# Designing an antibody Fv against a Bacillaceae DUF2524 domain-containing protein

Target sequence: MATRQSVENCLQQCEEVLRIASDEYTQGAKQEHYNDESYIEAQGLLQTAANEIETLVASGNLQQREQLKLMRNQIQQMQHNMIVLNR

Starting Fv, numbered sequentially along each chain: VH: QVQLVQSGAEVKKPGASVKVSCKASGYTFIGNDFHWVRQAPGQGLEWIGKINYNNGKTHFNQKFEDRATLTVDRSTSTVYMELSSLRSEDTAVYYCAKTGVLTMKYWGQGTTVTVSS VL: DIQMTQSPSSLSASVGDRVTITCRTSGNVGRKLAWYQQKPGKAPKLLIYNRRFLQDAVPSRFSGSGSGTDYTLTISSLQPEDFATYYCQHYSSRTNTFGGGTKVEIK

Co-folded model of the target and the binder:
């Protein structure tokens, strides 16, 4: 079972990752000051967060799983947006 | 909570070396870099270098590259900084810091190193 | 190597004042710019990263802005606990550089 602290830390870091990725997505959508390296770095952070969420969901209690599932949806939506834009 | 606890104060003579430890506790899955930053009395912050906790890769401020060594002991969750060929101008408080997501978020309490004859 | 120039090196201000601190960089650092607060005898505290993102629990009176080589930290209404030294910092995968610091003192 995931600890309360490890789930809280994961969710906090995931929120920071989402803010970073959202900023990169917005810059890419405008096609101004675009930086491929930073964009790819943000995609990597999203994937790392997705992997950790799956690890914690597997061992979480009901409340923890619901929190993590909501975050997973946000991460997956941002991953999708960034893939579609980068085409 | 992420906590970084550093070893105690050191007094050294010129020409000696000092090794400062930084024990990490608390859970994170992003931010694998540990940094060392020093601050001489009355002076600003000076970045020494960093080490990746997982693979041991280092990067240094060129000023310290020849004298600083960073290591990781994963079995004790401890990062070390060793500074050799000490001079009086190396007298400072030495901080370890851990990356949150992008930059230094978690800081140790600092370790005072005094270099005097 | 990126060099960082903070100005002013010190300033005096009263509670309630709007305070602006600037950081000028030798090359374009984009969004890889952070701000730290340090009180005497304490480790630095991260206030802002990614140029404008407030770290958790940092009051909204703090804000960061800028682009290219010119960056600012603004405190919209200075509080008693804000008297401290502030540092800008450029971060990257290889190197990090701090500005020289700005000491904010009570007037």
């Amino acid at each position: 079972m995931a600890t309360r602290q490890s789930v809280e830390n994961c969710l906090q870091q995931c929120e920071e990752v989402l803010r970073i990725a959202s900023d990169e997505y917005t810059q890419g959508a405008k096609q101004e000051h675009y930086n491929d390296e930073s964009y790819i770095e943000a995609q990597g952070l999203l994937q790392t967060a997705a992997n950790e969420i799956e690890t914690l969901v597997a061992s979480g209690n009901l409340q923890q799983r619901e929190q993590l599932k909501l975050m997973r949806n946000q991460i997956q939506q941002m991953q999708h947006n960034m893939i579609v834009l980068n085409r | 909570q992420v906590q970084l606890v550093q070893s105690g104060a050191e007094v050294k003579k010129p020409g000696a070396s000092v090794k400062v430890s930084c024990k990490a506790s608390g859970y994170t899955f992003i931010g694998n870099d540990f940094h060392w930053v020093r601050q001489a009395p009355g002076q600003g912050l000076e970045w020494i270098g960093k080490i990746n906790y997982n693979n041991g890769k280092t990067h240094f401020n060129q000023k310290f590259e020849d004298r600083a060594t960073l290591t990781v002991d994963r079995s004790t969750s401890t990062v070390y900084m060793e500074l050799s060929s000490l001079r009086s101008e190396d007298t400072a408080v030495y901080y370890c810091a851990k990356t949150g997501v992008l930059t230094m978020k978690y800081w140790g309490q600092g370790t005072t190193v005094t270099v005097s004859s | 190597d990126i060099q960082m120039t903070q100005s002013p090196s010190s300033l005096s201000a009263s509670v309630g004042d709007r305070v602006t601190i600037t950081c000028r960089t030798s090359g374009n650092v984009g969004r890889k710019l952070a701000w730290y607060q340090q009180k005497p005898g304490k480790a630095p505290k991260l206030l802002i990263y990614n140029r404008r993102f407030l770290q958790d629990a940092v009051p909204s009176r703090f804000s960061g802005s800028g682009s290219g080589t010119d960056y600012t930290l603004t405190i919209s209404s200075l509080q008693p606990e804000d008297f401290a030294t502030y540092y800008c910092q450029h971060y990257s995968s290889r190197t990090n550089t701090f500005g020289g610091g700005t000491k904010v003192e009570i007037k």

All structures and binding effects described here are computed predictions, and none has been measured.

## Heavy CDR-H1 and the light-chain loops

The first trial models heavy Tyr27→Arg/Thr28→Ser, which appears to leave binding unaffected. Arg27 keeps the tyrosine's packing on target Ser6 and backbone hydrogen bond to target Asn9, but loses the bond to target Glu52. Ser28 hydrogen-bonds to target Gln13 where threonine packed, perhaps an even trade. The starting design remains the incumbent.

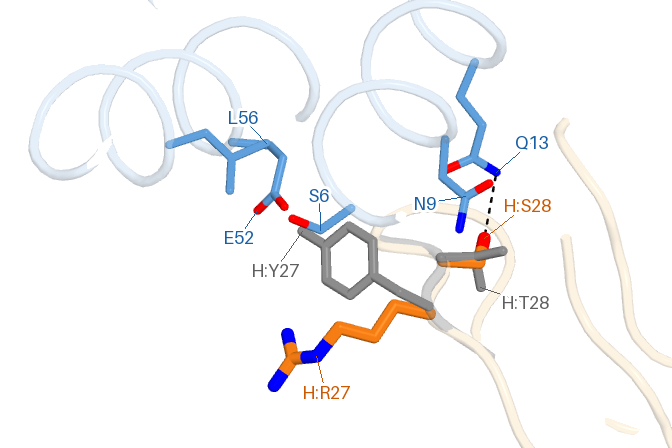
Heavy Tyr27→Arg/Thr28→Ser near target Ser6, Asn9, Gln13 and Glu52, with old side chains gray, new ones orange and target residues blue. Dashes in these pictures mark polar contacts in a single prediction; the text follows the consensus of the predictions, so the two can differ.

With heavy Tyr27→Ala/light Leu54→Asn, predicted affinity is neither gained nor lost. Ala27 keeps only the backbone bond to target Asn9, and light Asn54, in CDR-L2, preserves leucine's backbone bond to target Arg19. Main-chain bonds need no particular side chain, which may explain the tolerance.

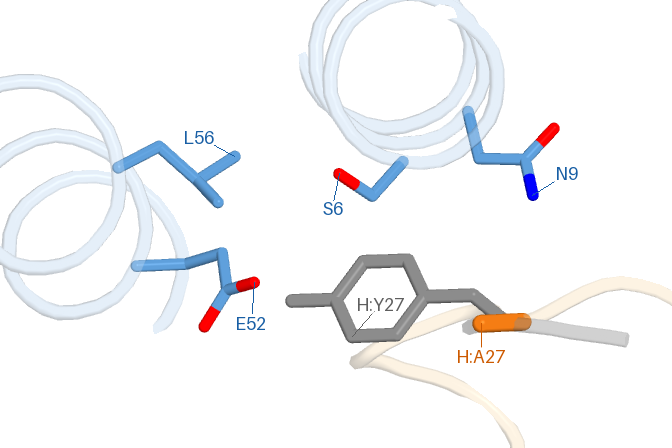
Heavy Tyr27→Ala near target Ser6, Asn9 and Glu52.

The modeled grip of the light Asp56→Thr variant neither tightens nor loosens. This CDR-L2 aspartate hydrogen-bonds to target Gln12 but sits close to the like-charged target Glu16. Threonine only grazes target Gln12, so the lost bond and the relieved repulsion may cancel.

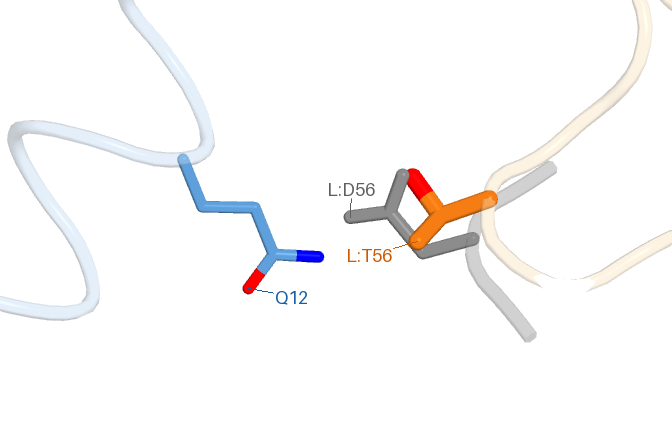
Light Asp56→Thr beside target Gln12.

Given heavy Tyr27→Asp/light Phe53→Gly, the Fv will likely bind no differently. Asp27 holds only the backbone bond to target Asn9. In CDR-L2, glycine gives up the ring's packing on target Arg19, Ile20 and Asp23, while light Arg31 gains packing on target Glu24 and Gln27. The contacts do not readily explain why so much loss is tolerated.

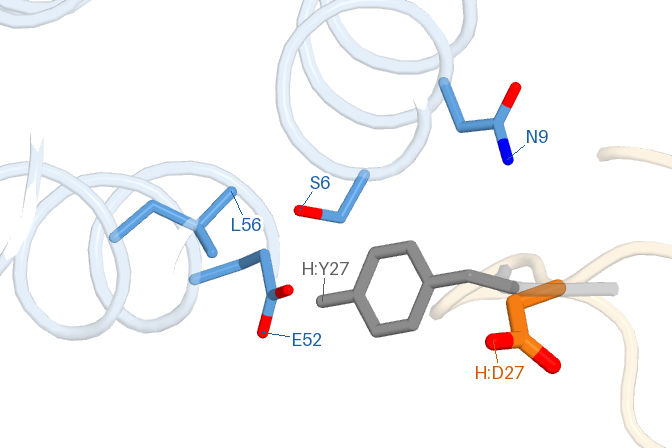
Heavy Tyr27→Asp near target Ser6, Asn9 and Glu52.

Next comes heavy Ile30→Phe/light Ser93→Asp, which does not move predicted binding. Phe30 keeps isoleucine's contacts and extends its packing to target Gln13, Val17 and Ala49, but neighboring heavy Phe29 loses target Cys14 and Ala49. In CDR-L3, Asp93 puts a negative charge near target Glu41 where serine had no steady contact, possibly offsetting any gain.

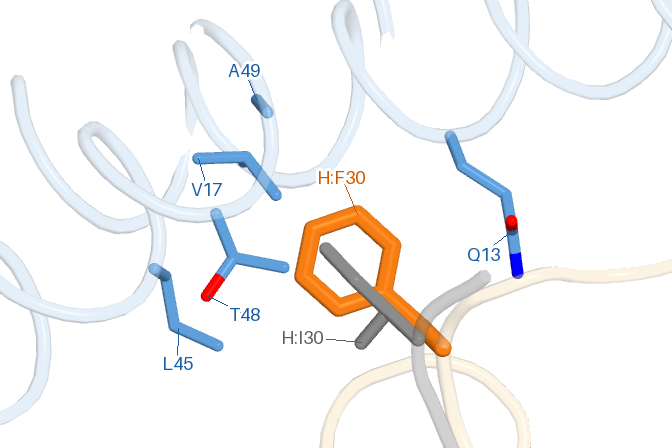
Heavy Ile30→Phe among target Gln13, Val17, Leu45, Thr48 and Ala49.

For heavy Tyr27→Phe, the predicted direction of binding is upward, and this becomes the incumbent. Phe27 gives up the tyrosine's contacts and merely brushes target Asn9, while heavy Thr28 gains a hydrogen bond to target Gln13 and heavy Val101 packs against that same residue. The loop may be settling better, though this is an incomplete explanation, since Ser28 bonded there earlier without benefit.

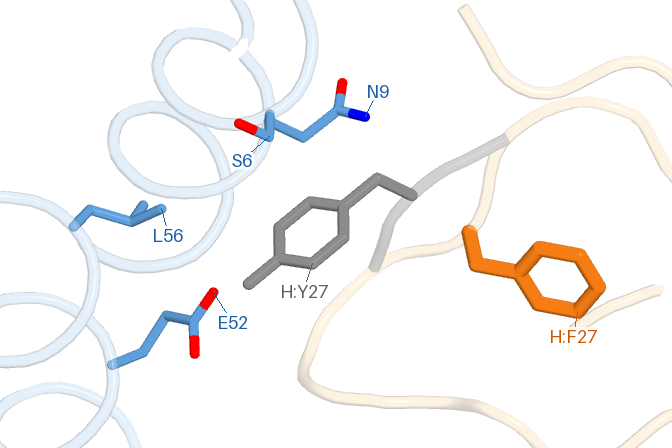
Heavy Tyr27→Phe near target Ser6, Asn9 and Glu52.

## Heavy CDR-H3 and light CDR-L2

This trial models heavy Gly100→Asn/light Arg52→Lys, which appears to enhance binding, and both swaps are carried forward. Glycine offered only a backbone bond to target Gln13, whereas the asparagine amide hydrogen-bonds to target Gln13 and Glu16. Lys52 keeps arginine's salt bridge to target Asp23. Heavy Val101 and Leu102 gain packing on target Val17 and Glu41, respectively, as heavy Phe29 loses some of its own. Closer seating of CDR-H3 is plausible, but neither swap is tested alone.

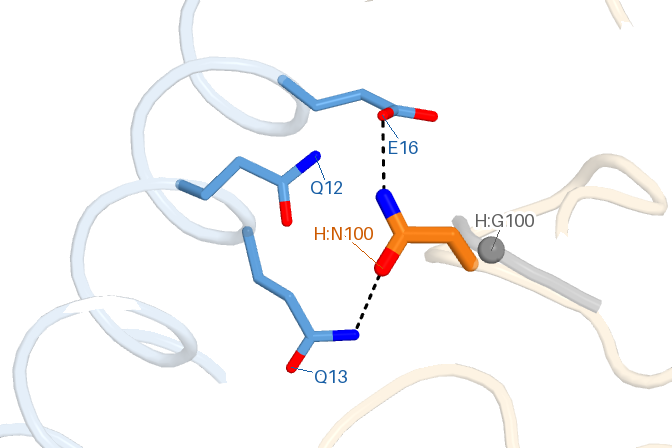
Heavy Gly100→Asn near target Gln12, Gln13 and Glu16.

Heavy Tyr106→Met brings neither gain nor loss of computed affinity. The tyrosine only skims target Gln12 and methionine makes no lasting contact, so the position seems peripheral.

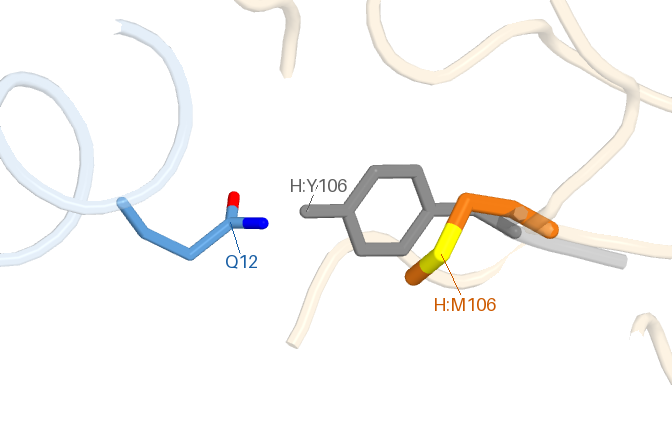
Heavy Tyr106→Met near target Gln12.

The predicted grip of the light Phe53→His variant loosens sharply. Phenylalanine packs on target Arg19 and Asp23, and the smaller, more polar histidine keeps only the former. Heavy Val101 also loses target Val17, and heavy Leu102 loses target Glu41 and Leu45, although heavy Phe29 regains packing. Since glycine at light 53 was tolerated in another background, this wider shift may matter more than the local loss.

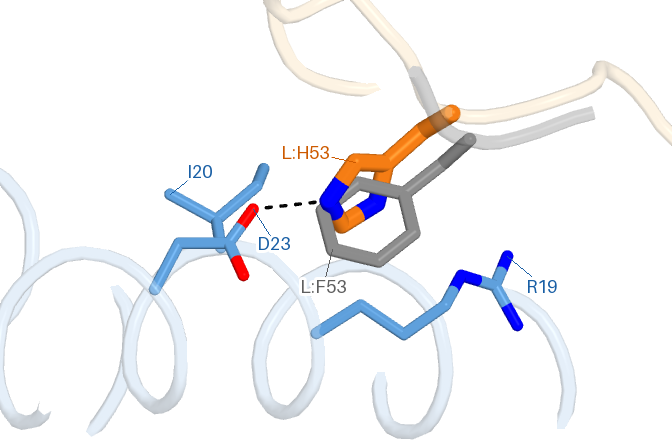
Light Phe53→His near target Arg19, Ile20 and Asp23.

With heavy Val101→Ile, the Fv will likely bind about as well as the incumbent. Both β-branched side chains pack on target Gln13, Glu16, Val17, Ile20 and Leu45, so the extra carbon seems to fit without reaching anything new.

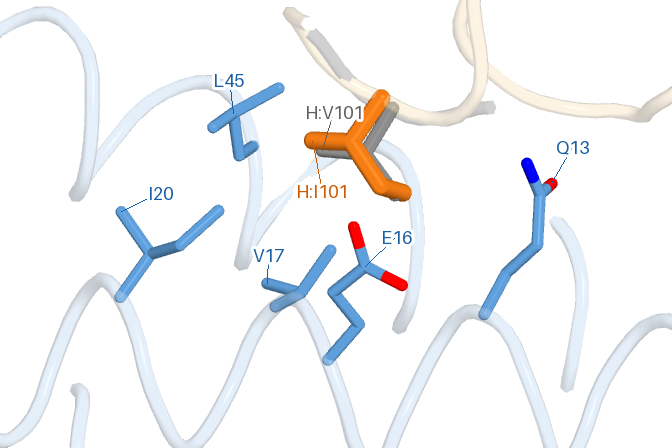
Heavy Val101→Ile among target Gln13, Glu16, Val17, Ile20 and Leu45.

## Light CDR-L1 and heavy CDR-H1

Consider light Lys32→Arg/Phe53→His, which does not shift predicted binding. Lysine forms a salt bridge with target Glu41, and arginine's broader guanidinium reaches target Glu24 as well. His53 now keeps both of phenylalanine's packing partners and hydrogen-bonds to target Asp23, while light Arg51 loses its bridge there. Histidine alone fared far worse on this same incumbent, so Arg32 appears to compensate. The pair is not kept.

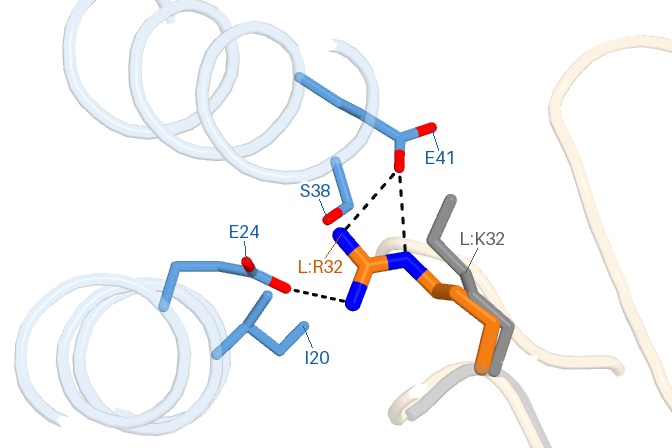
Light Lys32→Arg near target Glu24, Ser38 and Glu41.

Under heavy Phe29→Asn/light Lys32→Arg, computed binding moves upward, and the pair joins the incumbent. Phe29 packed on target Thr48 and Glu52. Asparagine leaves the former and adds a hydrogen bond to the latter, as suits an amide beside a carboxylate. Arg32 again bridges target Glu24 and Glu41, and also bonds to the backbone of target Ser38. The previous trial suggests arginine contributes, but Asn29's share is unknown.

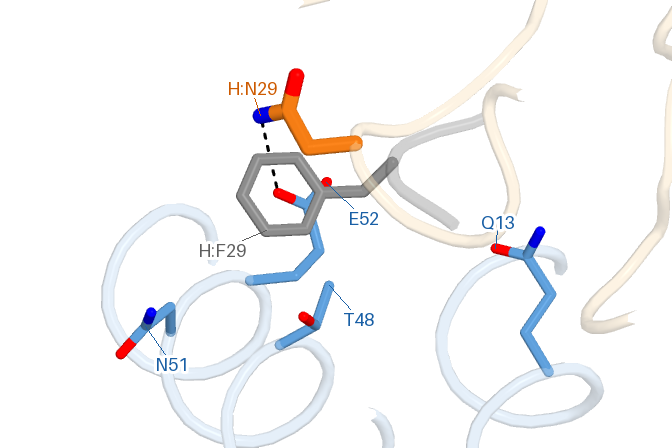
Heavy Phe29→Asn near target Gln13, Thr48, Asn51 and Glu52.

## The light framework and the surrounding loops

Here the model carries heavy Tyr106→Asp/light Tyr49→Glu, which appears to impair binding, so the incumbent stays. Framework Tyr49 packs on target Glu16 and Ile20 and hydrogen-bonds to target Arg19. Glutamate keeps only the packing on target Glu16, setting one acid against another. Asp106 loses only glancing contacts with target Asn9 and Gln12, making Glu49 the likelier cause, though it is not isolated.

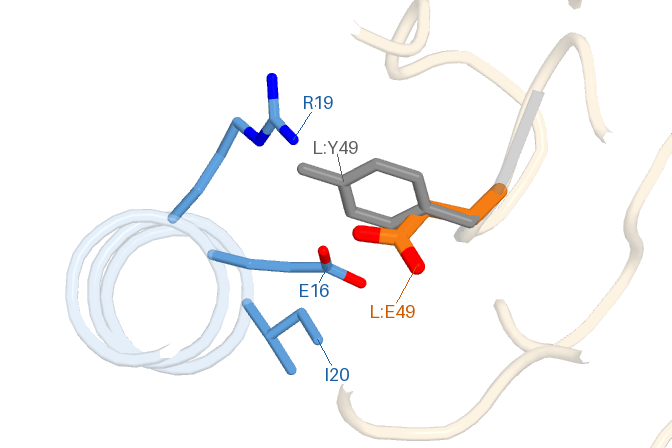
Light Tyr49→Glu near target Glu16, Arg19 and Ile20.

After heavy Thr28→Ser/light Ser93→Thr, expected affinity is essentially unchanged. Ser28 keeps the hydrogen bond to target Gln13 but sheds packing on target Asn9 and Glu52. Thr93 loses serine's bond to target Glu37 and just grazes target Glu41. The lost contacts seem to count for little.

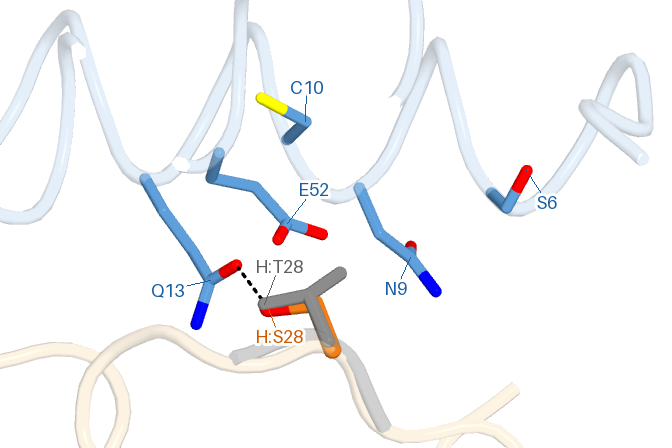
Heavy Thr28→Ser near target Ser6, Asn9, Cys10, Gln13 and Glu52.

## The heavy-chain loops and light CDR-L2

The modeled grip of the heavy Asn100→Arg/Leu102→Thr variant loosens, and it is set aside. Arg100 keeps the bonds to target Gln12 and Gln13 and replaces a hydrogen bond to target Glu16 with a salt bridge. The shorter, polar Thr102 retains target Leu45 but loses target Ile20 and Glu41, and light Arg32 lets go of target Glu24 and Ser38. These losses may outweigh the new charge pair.

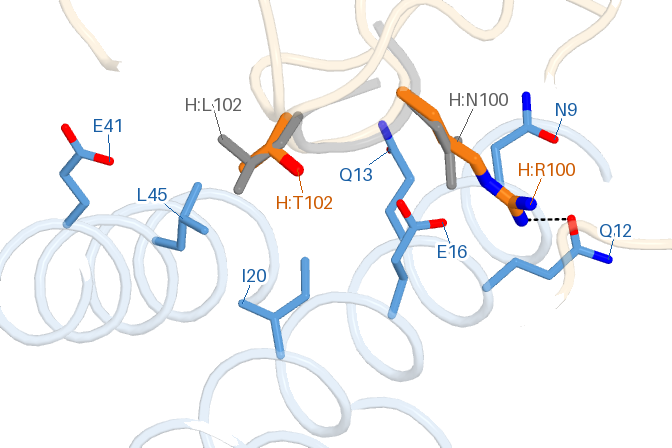
Heavy Asn100→Arg/Leu102→Thr near target Gln12, Gln13, Glu16, Ile20, Glu41 and Leu45.

Given heavy Val101→Leu/light Asn50→Tyr, the Fv will likely bind far worse, leaving the incumbent in place. Leu101 keeps valine's packing except on target Gln13. Tyr50 retains the hydrogen bond to target Asp23, adds another to target Glu24, and packs on target Ile20 and Asp23. Yet heavy Gly26 and Ile30 lose their backbone bonds to target Asn9 and Gln13. The added bulk may lever CDR-H1 away, and either swap could be responsible.

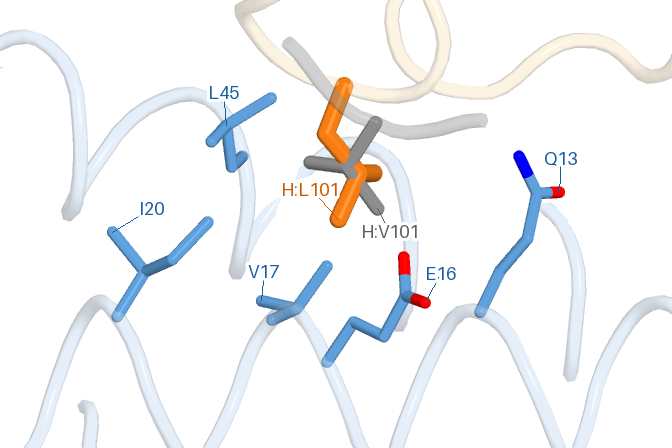
Heavy Val101→Leu among target Gln13, Glu16, Val17, Ile20 and Leu45.

Now take heavy Ile30→Ala, which weakens predicted binding and is not kept. Isoleucine makes a backbone bond to target Gln13 and packs on target Gln13, Ala49 and Glu52, whereas alanine only brushes target Gln13 and Thr48. Heavy Asn29 also loses target Glu52. With phenylalanine tolerated earlier, hydrophobic bulk here seems to brace the loop.

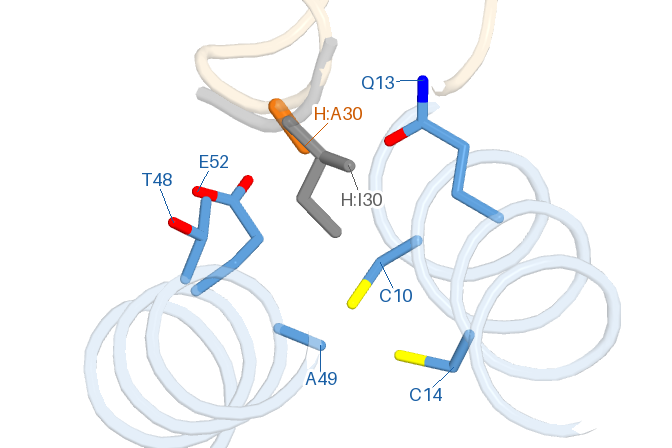
Heavy Ile30→Ala near target Gln13, Thr48, Ala49 and Glu52.

## What the target asks of a binder

The best design carries heavy Tyr27→Phe/Phe29→Asn/Gly100→Asn and light Lys32→Arg/Arg52→Lys. It is predicted to bind far better than the start, with a confidently modeled interface.

Final sequence: VH: QVQLVQSGAEVKKPGASVKVSCKASGFTNIGNDFHWVRQAPGQGLEWIGKINYNNGKTHFNQKFEDRATLTVDRSTSTVYMELSSLRSEDTAVYYCAKTNVLTMKYWGQGTTVTVSS VL: DIQMTQSPSSLSASVGDRVTITCRTSGNVGRRLAWYQQKPGKAPKLLIYNRKFLQDAVPSRFSGSGSGTDYTLTISSLQPEDFATYYCQHYSSRTNTFGGGTKVEIK

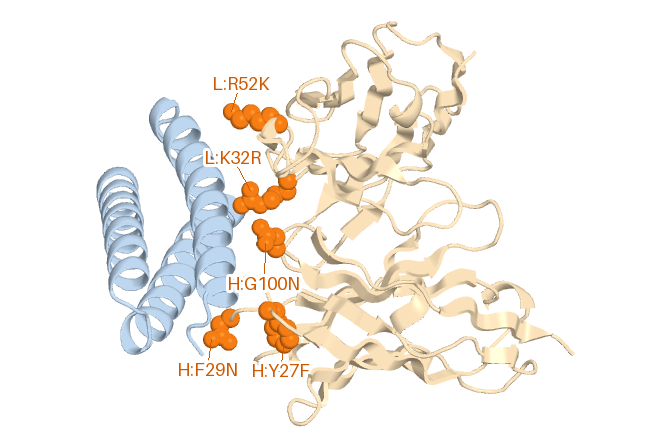
The final complex, with the target pale blue, the binder pale orange and side chains that differ from the start as orange spheres.

The predictions favor a hydrophobic center on the target's helices. Valine or isoleucine at heavy 101 and leucine at heavy 102 cover target Val17, Ile20 and Leu45, while a sizable hydrophobe at heavy 30 supports CDR-H1 against target Gln13 and Ala49. Phenylalanine is favored at heavy 27, despite little direct contact.

Around this center they favor hydrogen-bonding groups, with Asn100 facing target Gln12, Gln13 and Glu16 and Asn29 facing target Glu52, although each of these heavy-chain residues arrived with a partner swap. On the light chain, Arg31, Arg32, Arg51 and Lys52 meet the acidic patch of target Asp23, Glu24, Asp36 and Glu41, and the rings of Tyr49 and Phe53 flank target Arg19.

The predictions disfavor alanine at heavy 30 and histidine at light 53 without Arg32. On evidence from paired swaps, they also argue against an acid at light 49, a small polar residue at heavy 102, and extra bulk at heavy 101 and light 50 together. A new salt bridge or hydrogen bond seems worth having only if the other loops stay seated.